# Variants of an antibody Fv against ATP phosphoribosyltransferase

Target, ATP phosphoribosyltransferase from Pezizomycotina: MAERFKLYWTVPASHLVATKEAVFKTGAGVYDEGKYVQVAFQITGQGQFMPVAAAGANPHTGTVDELEQVLEYKVEIVCVGRDVTKAAVAALKSAHPYEVPAYEVYKLEDF

Starting Fv, numbered sequentially along each chain: VH: QVQLVQSGAEVKKPGSSVKVSCKASGGTFSNFGIHWVRQAPGQGLEWIGRIIFVDGITNYNQKFKGRATITADKSTSTAYMELSSLRSEDTAVYYCARRLVPKAGYFGYWGQGTLVTVSS VL: QIQLTQSPSSLSASVGDRVTITCSASSSVFQMYWYQQKPGKAPKAWIYYTDKLLSGVPSRFSGSGSGTDYTLTISSLQPEDFATYYCQQSLEFPWTFGGGTKVEIK

Folding the sequences together gives this model.
Amino acid sequence: MAERFKLYWTVPASHLVATKEAVFKTGAGVYDEGKYVQVAFQITGQGQFMPVAAAGANPHTGTVDELEQVLEYKVEIVCVGRDVTKAAVAALKSAHPYEVPAYEVYKLEDF
Amino acid sequence: QVQLVQSGAEVKKPGSSVKVSCKASGGTFSNFGIHWVRQAPGQGLEWIGRIIFVDGITNYNQKFKGRATITADKSTSTAYMELSSLRSEDTAVYYCARRLVPKAGYFGYWGQGTLVTVSS
Amino acid sequence: QIQLTQSPSSLSASVGDRVTITCSASSSVFQMYWYQQKPGKAPKAWIYYTDKLLSGVPSRFSGSGSGTDYTLTISSLQPEDFATYYCQQSLEFPWTFGGGTKVEIK
């Protein structure tokens, strides 16, 4: 029985398609023994963050200590097996516009 | 207070290789990449590639395929760019650069530049 | 890859003049970034997200544009604005720069 993982990330619209395509090429998003491919769920959301000067955010920026709100997509894809999951995370990182993308991997239980 | 300090100028013969270092200090670098950009005399800027410290992921400009190798040493916060099979047109100032913040689409920090001269 | 074409490649203008630099992308981009570079120095980030000024950049600088066409404008040129200006896109790797616009003061 192959282990199942849920790969989850957020991404701005400019790279939504590129990150999904990169992840699918690893074999992620294959459902029902190959009957469905490119299987994903995505929703539109608003990400936010505030760069904080005292915490090492650049004090030279005009945006430090201001709340930033960004239109982003949340994408979920199921990966079967550890090798596919590792490749999917690597592909996501390479295609993502941010140097350290927000992503998570959850191991799924069989109930 | 973030600083990127590069190795000194080099004079190289055609066909040889050069390896330029870029030491990062004055901040947290594990969640950032170091990018390499060059500028030939009197010319514009050309992106070579980048490496992310935390996981070693690289991206390269296809123009430098097979000639450029970018590496990093996390323990010293130092990135390296090696360019092989040098030609006279590789004469340029080579910069390392870092994004201002991880989500920035631009470079807020630059090294001082390393002049690499390729001549016989 | 996305090519950026800057115009003009160089210009001469008097102190107090309005200067406009254009950057045209070979395909649509979401944002444009601008750098100022003085001789012998590394480039400095100048304008980000098309129209936002980096800290310390004088308010006489502005940016605008969308899609493929972007501009940097200096409303009243000053002697310290003598530099080369580069546009840059970060939609995709390789990140690319315009060919530069050298601004000289008469």

All structures and binding outcomes described here were computed, and none was measured.

## CDR-H3 and CDR-L2

The first mutant, VH Val101His, was predicted to bind better than the starting Fv and became the parent. Valine at this CDR-H3 position had made no consistent contact, whereas histidine rested against Pro51 in a target loop, and the Fv shifted on the target. A flat imidazole ring suits the face of a proline, although the gain may also have come from the altered pose.

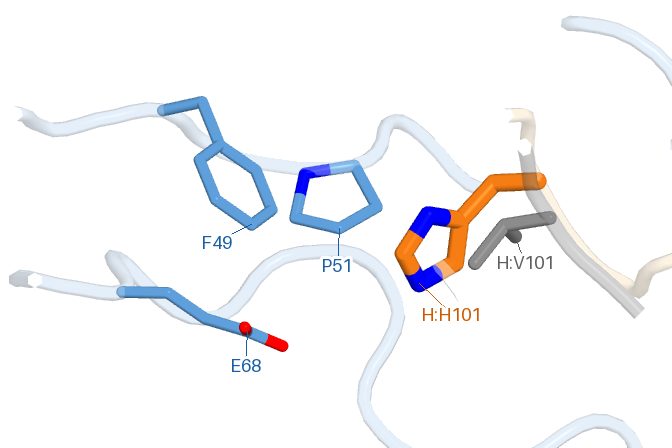
VH Val101His near target Phe49, Pro51 and Glu68, with the old side chain in gray, the new one in orange and target residues in blue. In every panel, a dashed line is a polar contact in that particular model; the discussion ignores those that don't recur across predictions.

Next door, VH Leu100Ser left predicted binding about the same, and the parent was kept. Leucine had lain against target Thr61, while the small, polar serine only grazed target Asn58. The pose moved, and VH His101 came away from target Pro51. Neither lost contact appeared essential, which cautioned against explaining the benefit of histidine by the proline contact alone.

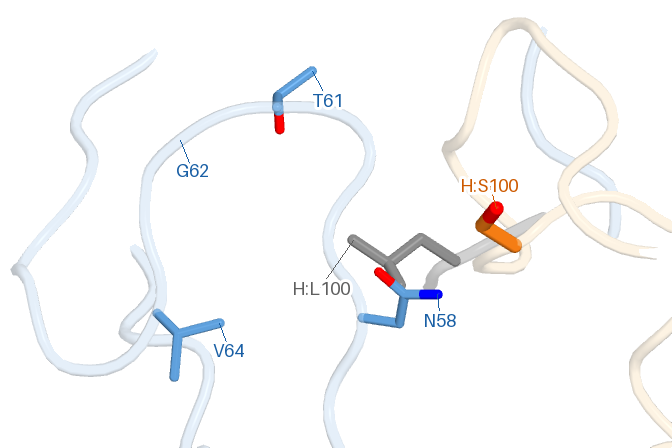
VH Leu100Ser beside target Asn58, Thr61, Gly62 and Val64.

In CDR-L2, VL Ser55Arg was neither favored nor disfavored by the calculation and was not carried forward. Serine had formed a hydrogen bond to the backbone of target Pro59, and arginine instead leaned on target Thr63. One modest interaction seemed to have been exchanged for another of similar worth.

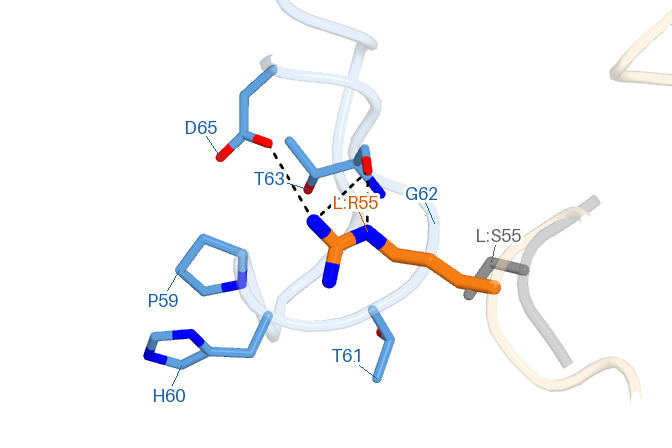
VL Ser55Arg with target residues Pro59 through Thr63, and Asp65.

Back in CDR-H3, predicted binding was weaker with VH His101Trp, so histidine stayed. Tryptophan kept the contact with target Pro51 and reached target Phe49 as well, and the contacts therefore did not explain the loss. The larger ring may have been harder to accommodate, or the polarity of histidine may have suited the site better.

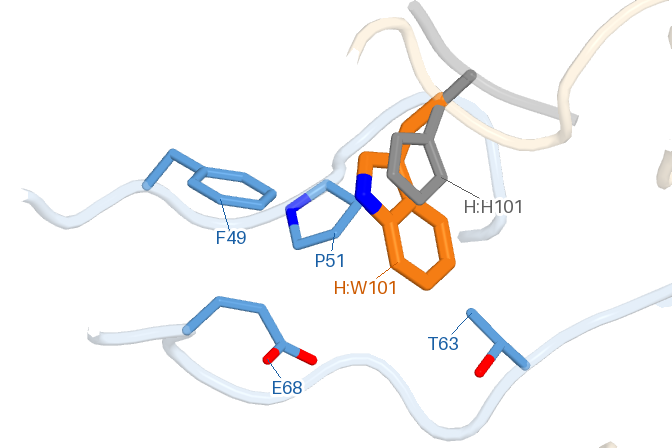
VH His101Trp among target Phe49, Pro51, Thr63 and Glu68.

The double mutant combining VH Leu100Ser with VH Lys103Gly was predicted to bind far worse than the parent and was dropped. In the parent, the leucine had touched target Thr61 and the lysine had lain against target Phe49 and Tyr98. The mutant could not be placed reliably on the target. Because Leu100Ser alone had made little difference, suspicion fell on Lys103Gly, though the two may have acted together. Glycine removes the side chain that met both aromatic rings and also makes a loop more flexible.

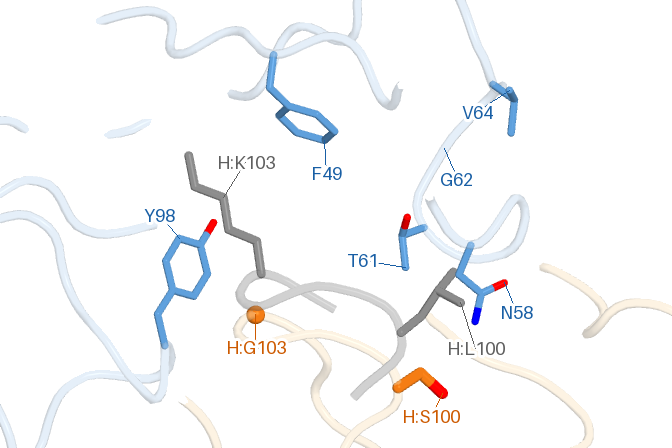
VH Leu100Ser and VH Lys103Gly with target Phe49, Asn58, Thr61, Gly62, Val64 and Tyr98.

VH Leu100Lys was expected to reduce affinity, and the parent retained leucine. Like serine before it, lysine gave up target Thr61 and only brushed target Asn58. Since serine had lost the same packing without a penalty, the likelier cost was a long, charged side chain near the interface with no acidic partner.

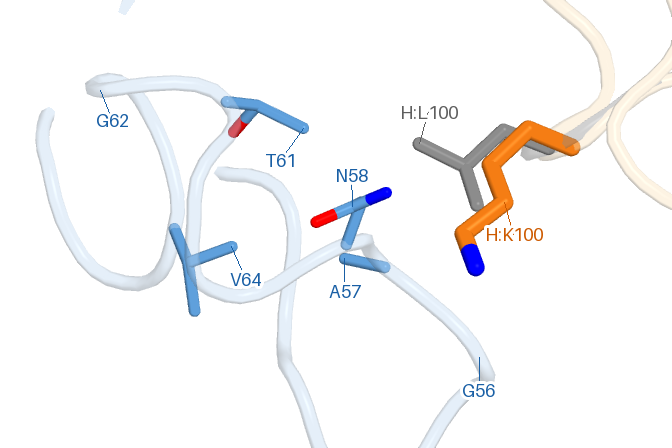
VH Leu100Lys near target Gly56, Ala57, Asn58, Thr61, Gly62 and Val64.

## Around target Tyr98 and Glu99

The calculation disfavored VH Ile52Tyr in CDR-H2, and it was set aside. Both side chains contacted target Glu99, but with tyrosine the neighboring residues lost their hold on a target helix. VH Asp55 no longer formed its salt bridge with target Lys93, and VH Ile57 left target Lys93 and Ser94. New contacts elsewhere, from VH His101 to target Phe49 and from VL Tyr48 and VL Lys52 to target Glu68, did not compensate. The bulky ring probably pushed CDR-H2 away from the helix.

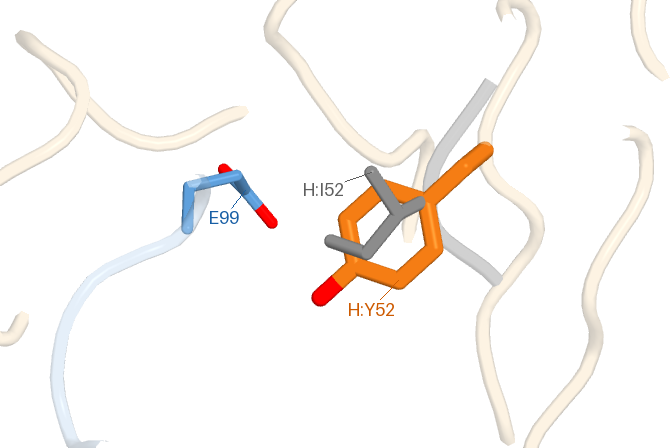
VH Ile52Tyr next to target Glu99.

With VH Lys103Val, predicted binding was weaker, and lysine was kept. Valine still touched target Phe49 and Tyr98, and VL Leu91 gained a contact with target Ser14, but the rest of CDR-H3 suffered. Target Glu99 lost both its salt bridge with VH Arg99 and its backbone hydrogen bond with VH Pro102, while VH His101 left target Pro51. A short side chain that branches close to the backbone may have distorted the loop where flexible lysine had not.

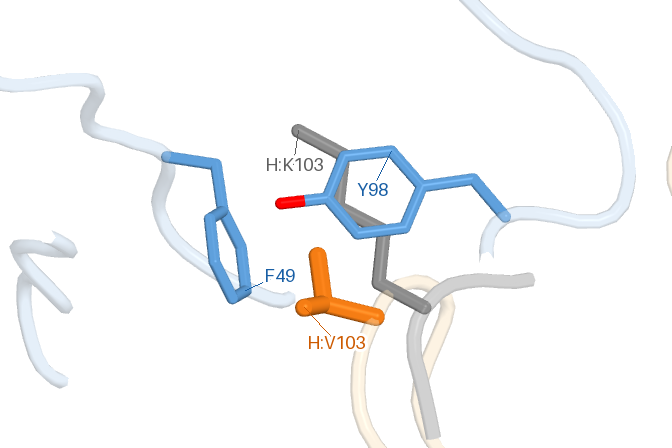
VH Lys103Val facing target Phe49 and Tyr98.

The CDR-H1 mutation VH Gly33Ile was expected to reduce affinity greatly and went no further. The glycine backbone had made a hydrogen bond to target Glu99, and the mutant yielded no dependable bound structure for comparison. A plausible reading was that the glutamate approached too closely to leave room for an isoleucine side chain.

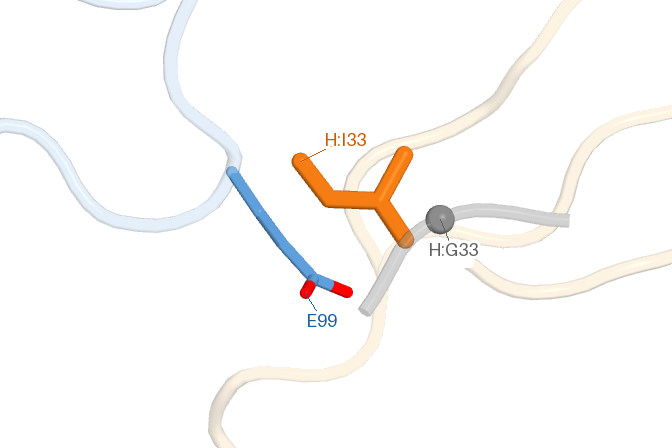
VH Gly33Ile beside target Glu99.

VH Lys103Trp was predicted to bind worse, leaving the parent unchanged. An indole might seem a natural partner for target Phe49 and Tyr98, which lysine had contacted, but the mutant's placement was too uncertain to assign contacts. Together with the valine and glycine mutants, this suggested that the site preferred a long, slender side chain, perhaps helped by a positive charge near the aromatic rings.

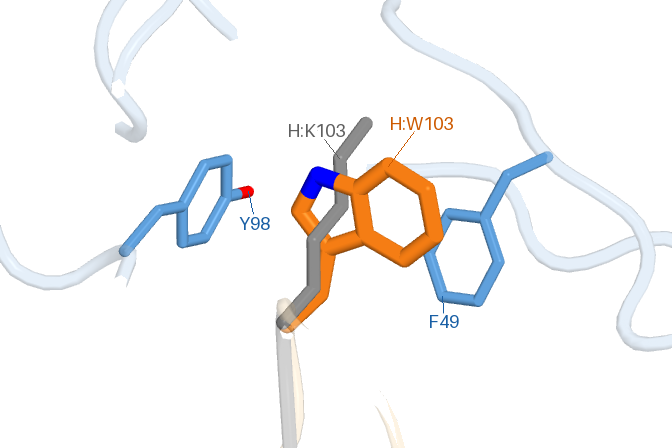
VH Lys103Trp with target Phe49 and Tyr98.

Further along CDR-H3, VH Gly105Glu was expected to enhance affinity, and it joined VH Val101His in the parent. Glycine had made no lasting contact, whereas glutamate came just within reach of target His15, Pro97 and Tyr98. Elsewhere, VH Pro102 met target Val100, VL Phe30 met target Ala13, and VL Tyr48 formed a hydrogen bond to target Glu68. Because the glutamate's own contacts were so light, the benefit may have come from steadying the loop and seating its neighbors.

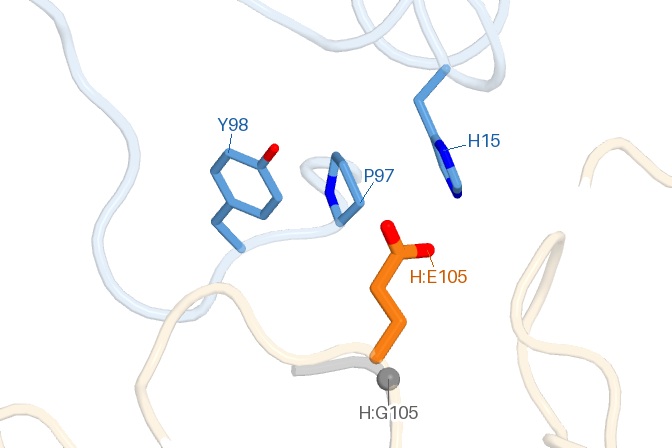
VH Gly105Glu near target His15, Pro97 and Tyr98.

## CDR-L3 and the neighboring VH loops

Pairing VH Leu100Tyr with VL Ser90Thr weakened predicted binding relative to the new parent, and neither mutation was kept. Leucine had rested on target Thr61 and Val64, while tyrosine lay against target Asn58 and hydrogen-bonded to it. In CDR-L3, serine's faint contact with target His15 became a backbone hydrogen bond from threonine. However, the pose shifted, separating VH Ile57 from target Ser94 and VH Pro102 from target Val100, and breaking a hydrogen bond from VH Tyr106 to target Thr63. Those losses may have outweighed the new bonds, but the cost could not be assigned to either mutation.

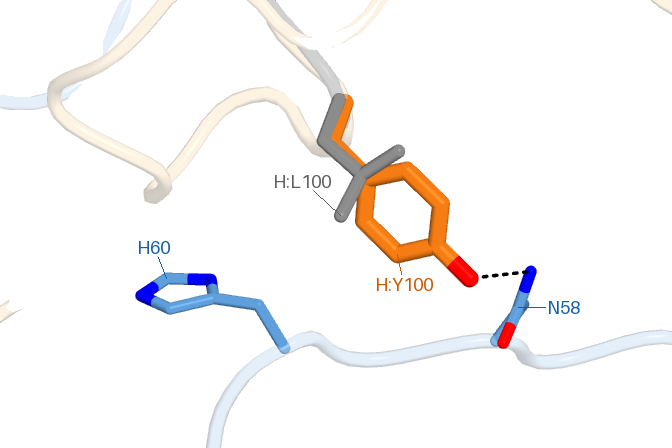
VH Leu100Tyr near target Asn58 and His60, with the parent superimposed on the mutant's pose.

VH Ile57Thr was predicted to bind about as well as the parent and was not adopted. Isoleucine had covered target Lys93 and Ser94, whereas the smaller threonine scarcely reached the lysine. Contacts with target Val100, Thr63 and Ala13 also disappeared. In return, VH Arg50 formed a salt bridge with target Glu99, VH Arg99 met target Tyr98, and VL Leu91 settled against target His15. The gains and losses apparently balanced.

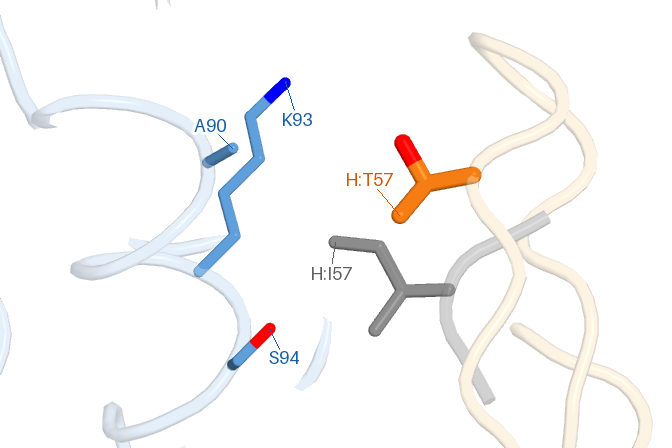
VH Ile57Thr alongside target Ala90, Lys93 and Ser94.

Pairing VH Ile52Val with VL Leu91Phe was favored by the calculation, and both mutations entered the parent. Valine preserved the contact with target Glu99. Phenylalanine kept the backbone hydrogen bond to target His15 but not leucine's contact with target Ser14. VH Arg50 gained a salt bridge with target Glu99 and a hydrogen bond to the backbone of target Lys93, and VH Asn59 closed against target Ser94, although VH Pro102 left target Val100. A smaller residue at VH 52 may have let CDR-H2 approach the helix, consistent with the opposite effect of tyrosine, but neither mutation was tested alone.

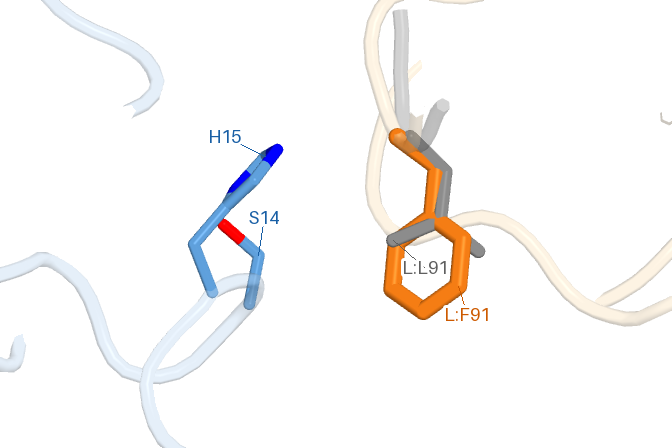
VL Leu91Phe beside target Ser14 and His15.

In CDR-H3, VH Tyr106Asp made predicted binding far weaker, so tyrosine remained. It had only skimmed target Thr63 in this parent, and aspartate found no stable partner. The Fv shifted, and VH Lys103 gained a salt bridge with target Glu72, but CDR-H2 lost contacts along the helix: VH Arg50 with the backbone of target Lys93, VH Ile57 with target Ala90, and VH Asn59 with the backbone of target Ser94. The tyrosine ring probably supported the shape of the binding site in a way that a small, charged residue could not.

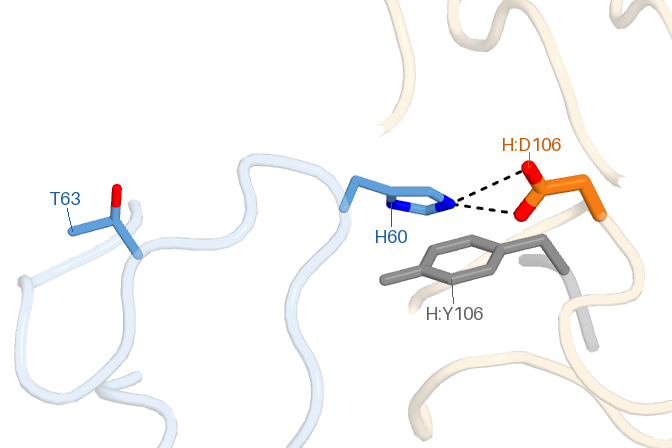
VH Tyr106Asp near target His60 and Thr63.

## The interface as a whole

The best design of the series carried VH Ile52Val, VH Val101His, VH Gly105Glu and VL Leu91Phe. It was predicted to bind far better than the starting Fv, with moderate confidence in the modelled interface.

Its sequence: VH: QVQLVQSGAEVKKPGSSVKVSCKASGGTFSNFGIHWVRQAPGQGLEWIGRIVFVDGITNYNQKFKGRATITADKSTSTAYMELSSLRSEDTAVYYCARRLHPKAEYFGYWGQGTLVTVSS VL: QIQLTQSPSSLSASVGDRVTITCSASSSVFQMYWYQQKPGKAPKAWIYYTDKLLSGVPSRFSGSGSGTDYTLTISSLQPEDFATYYCQQSFEFPWTFGGGTKVEIK

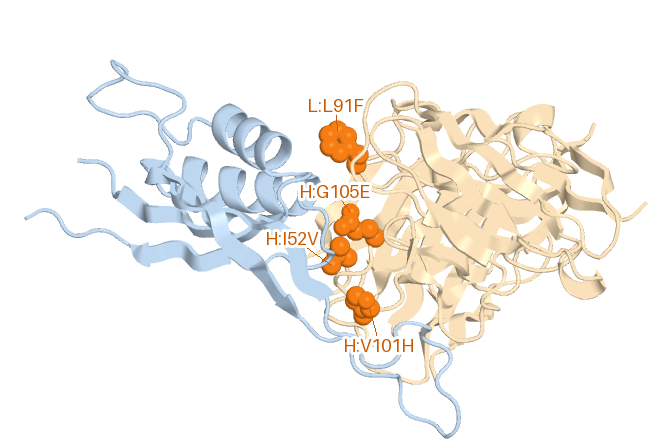
The whole complex, with the target in pale blue, the Fv in pale orange and the side chains that differ from the start as orange spheres.

The predictions favored a binder that surrounded target Glu99. VH Arg50 and VH Arg99 supplied positive charge, VH His35 and the backbones of VH Gly33 and VH Pro102 supplied hydrogen bonds, and VH Val52 provided compact packing. Nearby, CDR-H2 held the target helix, with acidic VH Asp55 paired to target Lys93 and VH Asn59 bonded to target Ser94. The rings of target Phe49, Pro51 and Tyr98 were best met by histidine at VH 101 and lysine at VH 103, and glutamate was preferred to glycine at VH 105, beside target Pro97. VL Phe30 covered target Ala13 and Ser14, VL Lys52 paired with target Glu68, and the CDR-L3 backbone bonded to target His15.

The calculation tolerated serine at VH 100, threonine at VH 57 and arginine at VL 55. It argued against added bulk at VH 33, large aromatics at VH 52, 101 and 103, shorter residues at VH 103, lysine at VH 100 and aspartate in place of VH Tyr106. Extra contacts elsewhere generally did not improve predicted binding when they came with a looser hold on target Glu99 or the adjacent helix.